Designing a nanobody against a RelE/ParE family toxin

The target is a type II toxin-antitoxin system RelE/ParE family toxin from the PVC group, possibly one domain of it: MTRLFLTRRATLDLIEIEDYSTETWGKQTAEAYIGKFETAFGLLRESPDLLRRVPEFSPHLYFYRVGQHWVIACRTDEATFVLTICHGSMDLPSRVAELEPLLMQEVEILASRLRKG

Starting nanobody, numbered sequentially along the chain: QVQLQESGGGLVQAGGSLRLSCAASGRIFFIYEIGWFRQAPGKEREFVATVEWEDGSTVYADFVKGRFTLSRDNAKNMVYLQMNSLKPEDTAVYYCGALLYLSATYKPSDYLYWGQGTQVTVSS

This is the structural model for those sequences.
């Protein structure tokens, strides 16, 4: 089982998704929707190969669809890192190009912490 | 969302001991670490100790090393801070905080959910 971690941005994205879903569809629907991410992260820890490259979105990153969102991740020797969670209506190539350099710098720091600890 | 509830604070004489508890509930699947912080009047909230939820790894601030012991009971979703050899400078409100992502720092701004705090007062 591969360890799976969220970055700070990915966690904030998930919180924003829950807040939006609660305001739009109510608490019960939002809780069920967030439950889909819990299930997905459990599956990705057990089977990281469920993550797929989508060259149209990024040549380097991995993707997994959950409901109306894409889970965007990188895989390292130490762990799978969920970098961000984006709505399917976004211009994902542009969004990824904007964020990837900063997110990968963060991952390098986090991976180093995992080797040390 | 995660809910945290501290308990176990109180008044104790210098050299005494207290055991603080933090009960976690809600979306606990997403918790990576539970940490203890403290805040004295007029000061910033400062890191005390943290424990990784799954593997039990602990990190302590230098000022509490050897005096405080952090432990967890994942079956009860509880984290405990055993505080021994208490000093008047340990007087503060103690908070538990939940970290839902891997972080390289132990800053209060990294912790997204907090309990309401429990007062620890150490008299000389």
């Amino acid at each position: 089982m591969t360890r799976l971690f969220l970055t700070r941005r990915a966690t904030l994205d998930l919180i924003e998704i829950e807040d939006y879903s609660t305001e739009t569809w109510g608490k019960q629907t939002a809780e069920a929707y967030i439950g889909k991410f819990e299930t997905a992260f459990g599956l990705l820890r057990e089977s990281p190969d469920l993550l797929r490259r989508v060259p149209e979105f990024s040549p380097h990153l991995y993707f997994y669809r959950v409901g109306q969102h894409w889970v965007i991740a990188c895989r390292t020797d130490e762990a799978t890192f969920v970098l961000t969670i984006c709505h399917g209506s976004m211009d994902l190539p542009s969004r990824v190009a904007e964020l990837e350099p900063l997110l990968m710098q963060e991952v390098e720091i986090l991976a180093s912490r995992l080797r040390k600890g | 969302q995660v809910q945290l509830q501290e308990s176990g604070g109180g008044l104790v004489q210098a050299g005494g001991s207290l055991r603080l508890s933090c009960a976690a509930s809600g979306r606990i699947f997403f918790i990576y670490e539970i940490g203890w912080f403290r805040q004295a009047p007029g000061k910033e909230r400062e890191f005390v100790a943290t424990v990784e939820w799954e593997d039990g790894s602990t990190v302590y601030a230098d000022f509490v090393k050897g005096r405080f012991t952090l432990s967890r009971d994942n079956a009860k979703n509880m984290v405990y801070l055993q505080m021994n050899s208490l000093k008047p400078e340990d007087t503060a409100v103690y908070y538990c905080g939940a970290l839902l992502y891997l972080s390289a720092t132990y800053k209060p701004s990294d912790y997204l959910y907090w309990g309401q705090g429990t007062q620890v007062t150490v008299s000389s």

All structures and binding outcomes here are computed predictions, not measurements.

1. Q: Binder F29 (CDR1) rests against target E38 and F41, and the backbone of binder S103 (CDR3) hydrogen-bonds to target R113. What do F29S and S103T together do to predicted binding? A: They enhance it, and this candidate becomes the template. S29 hydrogen-bonds to target E38 and T103 keeps the backbone bond, though binder E54 loses its salt bridge to target R45. A hydroxyl may suit the acidic E38 better than a ring does, but neither replacement is tested alone.

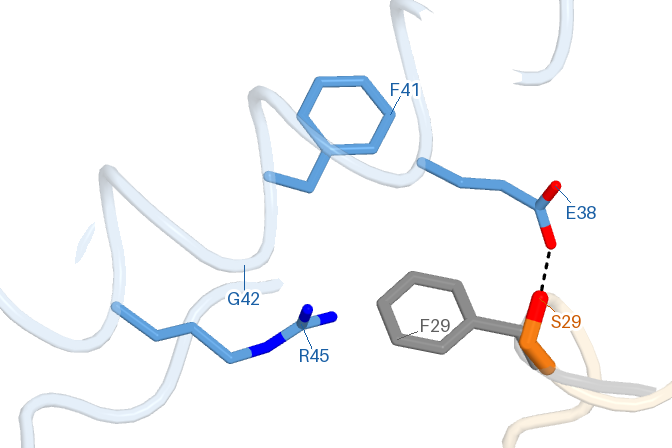
F29S beside target E38 and F41, with the old side chain gray, the new one orange and target residues blue. These views use one predicted model apiece and draw its polar contacts as dashes; only those that persist from model to model count as bonds in the text.

2. Q: In CDR1, binder R27 pairs with target E18 and E38 and contacts E31 and I34, while binder F30 lies against target I34, E38 and F41. With R27N and F30Y, would the nanobody lose grip? A: Yes, its predicted grip loosens greatly, and the template stays. No reliable bound arrangement emerges. Losing the positive charge or adding a hydroxyl to a greasy patch could be responsible.

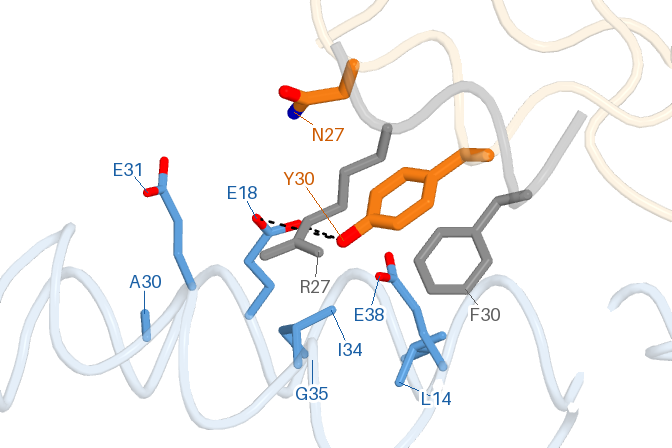
R27N and F30Y near target L14, E18, E31, I34 and E38.

3. Q: Binder S29 hydrogen-bonds to target E38, and binder L100 (CDR3) touches target T11 and bonds to it through the backbone. Should S29D with L100Y go into affinity maturation? A: No; the pair is predicted to undermine binding. D29 puts a negative charge beside target E38, suggesting repulsion. Y100 still touches T11 but lacks the backbone bond, which may also matter.

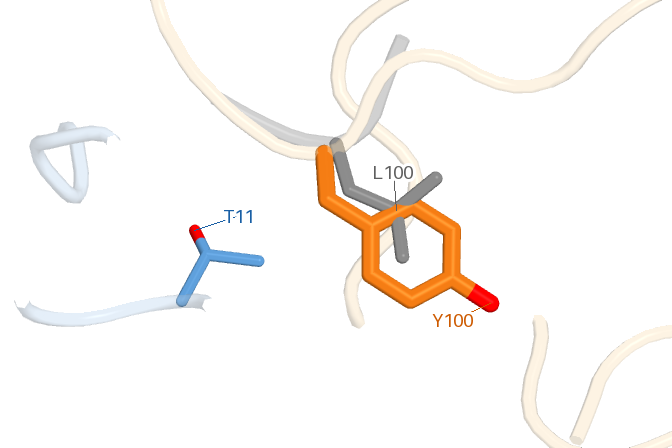
L100Y next to target T11.

4. Q: Binder E52 (CDR2) forms a salt bridge with target R3. How does E52D affect predicted binding? A: Binding is essentially unaltered, so the template stands. The shorter D52 keeps the bridge, and binder E54 and D55 also pair with R3. These additions bring no clear benefit here.

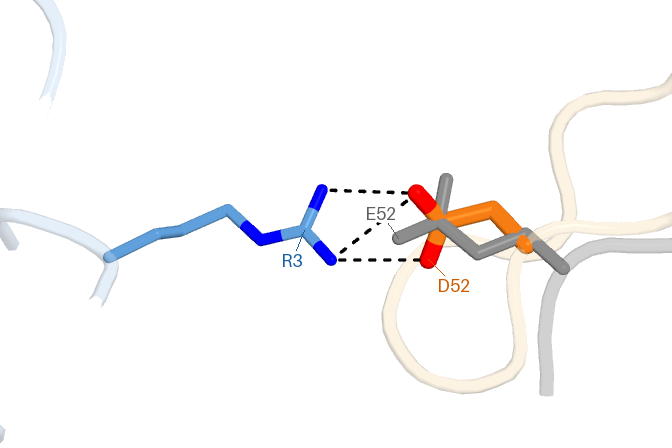
E52D next to target R3.

5. Q: Binder L100 meets target T11 through packing and a backbone hydrogen bond. Would L100M cost any grip? A: No, the modelled grip stays about the same, and leucine is retained. M100 keeps the bond without the packing, suggesting that this side-chain contact contributes little.

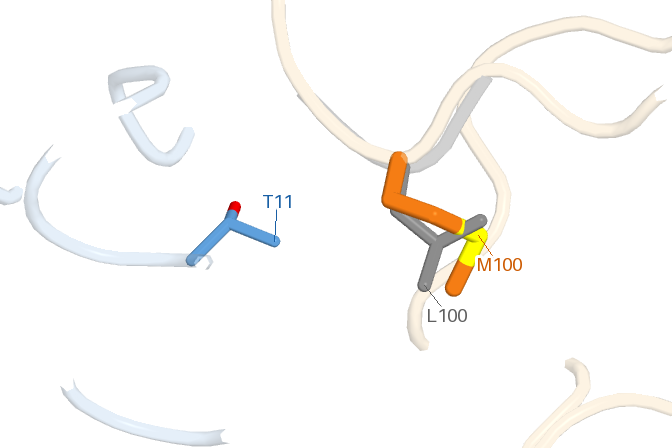
L100M beside target T11.

6. Q: Binder F30 sits on target I34, E38 and F41, and the backbone of binder T103 bonds to target R113. Is F30H with T103W worth carrying forward? A: No; predicted binding falls sharply. The model cannot place the nanobody with confidence. Histidine may be too polar for the patch under F30, or tryptophan too bulky at 103.

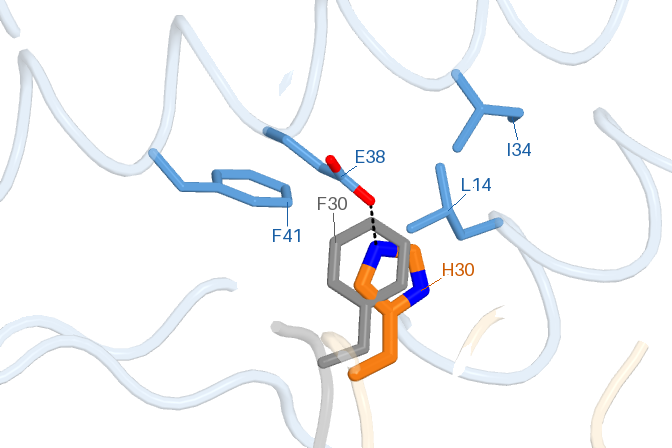
F30H among target L14, I34, E38 and F41.

7. Q: Binder Y32 (CDR1) touches target F5, while binder Y101 (CDR3) covers target L6, T7, R8 and T11 and hydrogen-bonds to R8. What follows from Y32L with Y101T? A: Predicted binding is greatly reduced, and both tyrosines stay. L32 still touches F5, and T101 touches T7 and R8 and bonds to T11. However, binder L100 and L102 lose their backbone bonds to the target, and L102 leaves F5. One or both rings probably help seat CDR3.

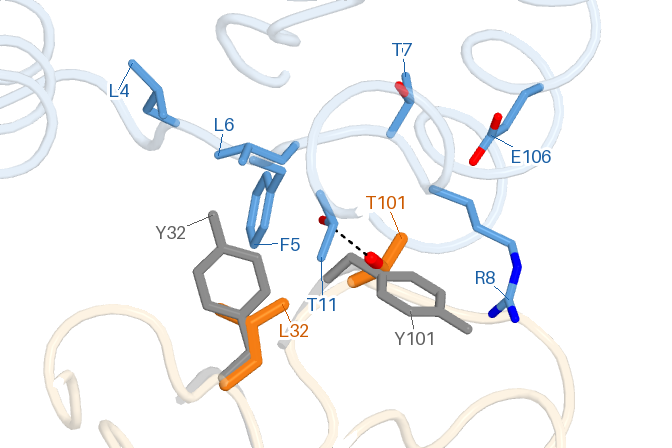
Y32L and Y101T along target F5, L6, T7, R8 and T11.

8. Q: Binder E33 (CDR1) forms a salt bridge with target R113, and binder K107 (CDR3) has no lasting target contact. Would E33N with K107G loosen the hold? A: No, it is predicted to tighten, and this candidate becomes the template. Neither new residue steadily touches the target. Binder Y32 gains a hydrogen bond to R113, while binder L102 loses contact with that arginine. The contacts do not readily explain the gain, but the bridge appears dispensable.

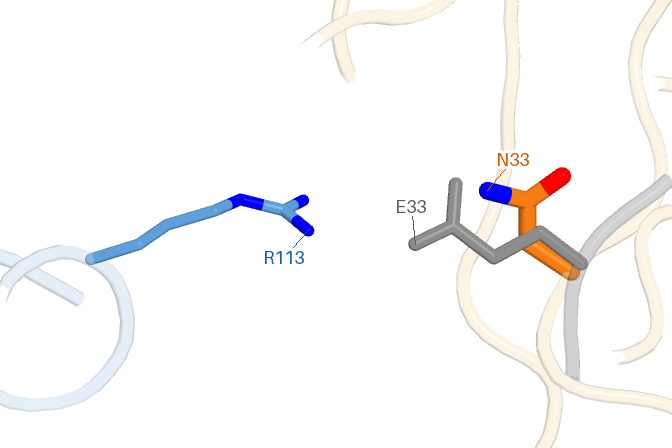
E33N near target R113.

9. Q: Binder F30 contacts target I34, E38 and F41, and binder Y101 contacts target T7, R8 and T11. Should F30I with Y101H advance? A: No; the pair is expected to weaken binding severely. I30 touches only E38, and H101 trades T11 for target L6. Binder S29, Y32 and L102 each lose a contact too. Isoleucine may lack the reach to cover the patch that phenylalanine spans.

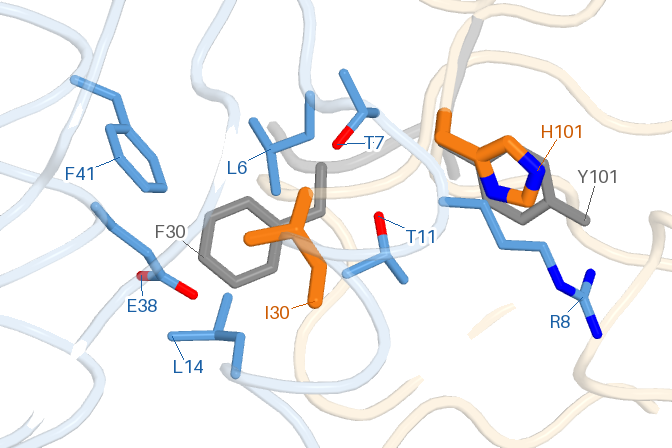
F30I and Y101H with target L6, T7, R8, T11, E38 and F41.

10. Q: In CDR3, binder Y106 hydrogen-bonds to target R113, and binder L112 grazes target T11 and I15. What is the consequence of Y106D with L112W? A: Computed binding is much reduced, so the template is kept. Yet D106 forms a salt bridge with R113, W112 lies against target R8, T11, L12 and I15, and binder E54 pairs with target R45. These contacts do not account for the loss: a busier interface need not be a better one.

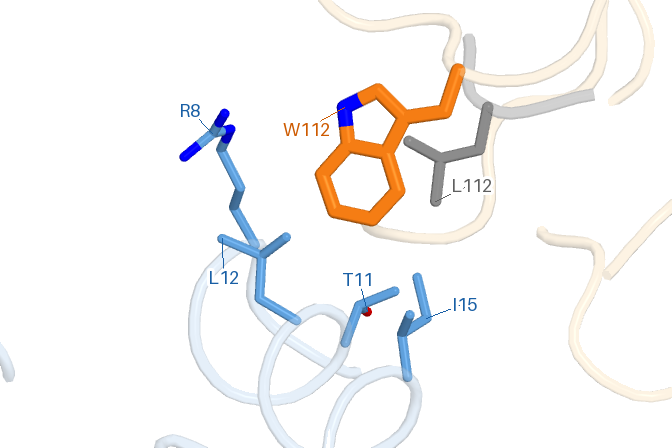
L112W beside target R8, T11, L12 and I15.

11. Q: Binder Y101 lies across target T7, R8 and T11. Would Y101H alone lose grip? A: Yes, the predicted grip loosens, and tyrosine stays. H101 again shifts from T11 to target L6. Binder S109 and L112 gain contacts, but binder Y32 loses its bond to target R113. The larger ring probably fits this surface better. The milder loss than in candidate 9 suggests that F30I does additional harm there.

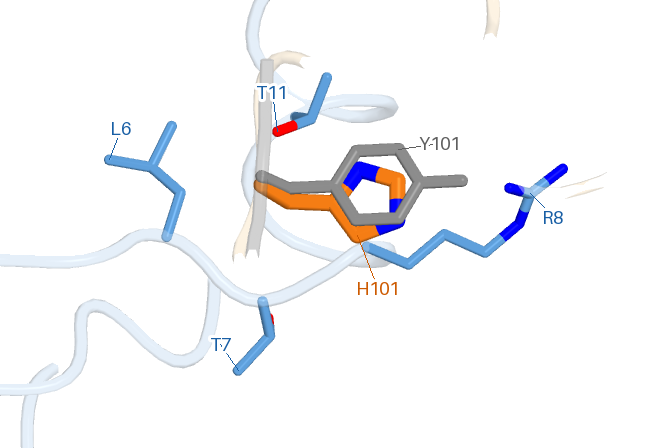
Y101H against target L6, T7, R8 and T11.

12. Q: Binder T103 bonds to target R113 through its backbone, and binder L112 brushes target T11 and I15. Does T103Q with L112V belong in affinity maturation? A: No; modelled binding declines. Q103 keeps the bond and V112 only skims I15, while binder L102 loses target F81 and binder Y106 loses its bond to R113. Either replacement might unsettle CDR3.

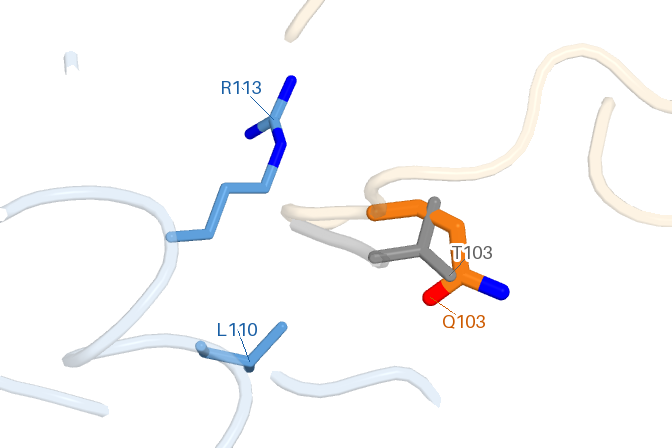
T103Q near target L110 and R113.

13. Q: Binder L102 nestles among target F5, F81, L110 and L114 and shares a backbone hydrogen bond with target L6; binder T103 bonds to target R113. What do L102M and T103H do? A: Predicted binding is about unaltered, and the template remains. M102 keeps all but F81, while H103 keeps its bond and touches target R8. Binder A104 gains a bond to R113 as binder Y32 loses one. The hydrophobic pocket seems to accept another greasy side chain, though the replacements could offset each other.

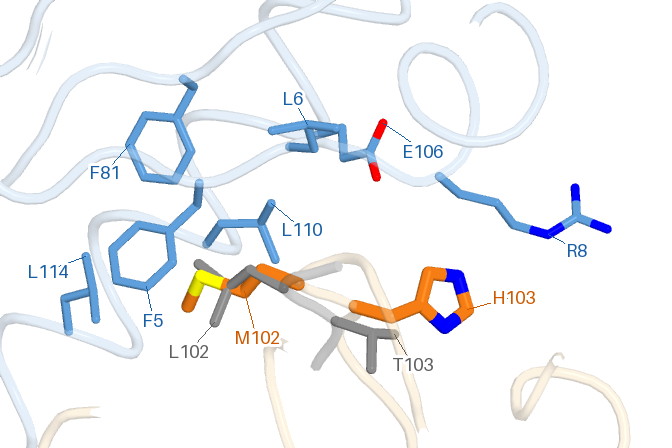
L102M and T103H among target F5, L6, R8, F81, L110 and L114.

14. Q: Binder Y32 touches target F5 and bonds to target R113, while binder A104 (CDR3) lightly contacts target I109, L110 and R113. Would Y32P with A104D lose grip? A: Yes, the expected grip is far weaker, and neither is kept. The model finds no convincing complex. Proline may distort CDR1, or aspartate may sit poorly beside the hydrophobic I109 and L110.

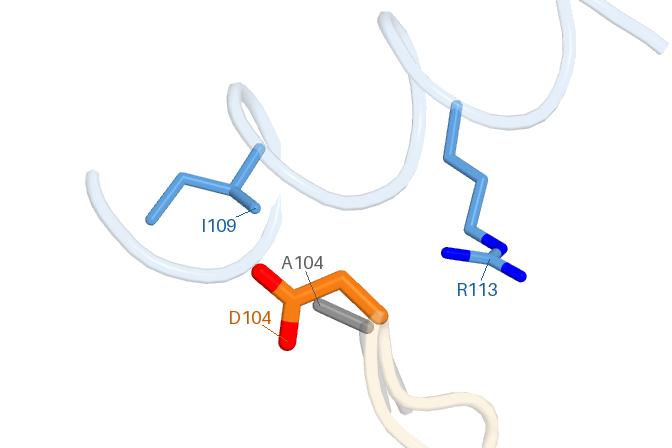
A104D near target I109 and R113.

15. Q: In the current template, binder E52 makes only glancing contact with target R3. Should E52D be taken forward here? A: Yes; it is predicted to boost binding and joins the template. Binder D52, E54 and D55 all form salt bridges with R3, although binder Y32 loses its bond to target R113. The replacement may help here, unlike in candidate 4, because E52 no longer holds R3 well.

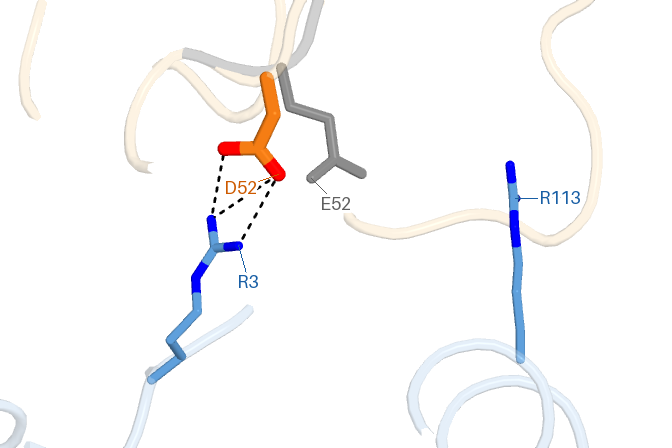
E52D with target R3 and R113.

The best design overall is candidate 15, carrying F29S, E33N, E52D, S103T and K107G. It is predicted to bind far better than the start, with a confidently modelled interface.

Final sequence: QVQLQESGGGLVQAGGSLRLSCAASGRISFIYNIGWFRQAPGKEREFVATVDWEDGSTVYADFVKGRFTLSRDNAKNMVYLQMNSLKPEDTAVYYCGALLYLTATYGPSDYLYWGQGTQVTVSS

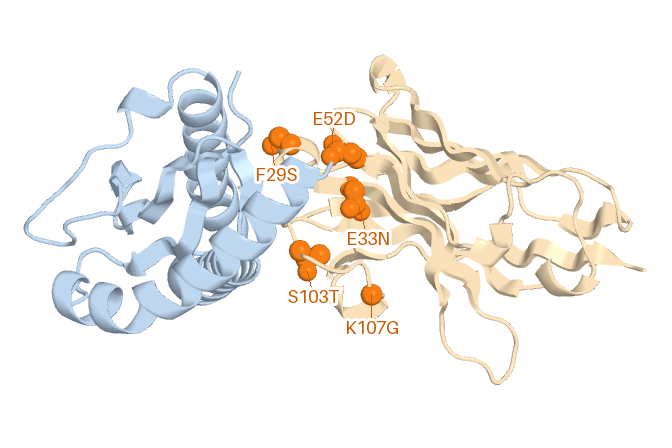
The final complex, with the target pale blue, the binder pale orange and side chains that differ from the start as orange spheres.

The predictions favor a hydrophobic side chain, leucine or possibly methionine, at binder 102, filling the pocket around target F5, L110 and L114 while its backbone bonds to target L6. They favor tyrosine at binder 101 over target T7, R8 and T11, and acids at binder 52, 54 and 55 around target R3. Target R113 is held by hydrogen bonds from binder Y106 and the backbone of T103 and A104, with no apparent need for a salt bridge.

In CDR1, the favored design has arginine at 27 and serine at 29 facing target E38, phenylalanine at 30 over target L14, I34 and F41, and tyrosine at 32 on target F5, although these choices are only tested in pairs. The predictions argue against a smaller side chain at binder 101 and, less certainly, against an acid beside target E38, replacing binder R27, F30 or Y32, or adding charge and bulk to CDR3 simply to gain contacts.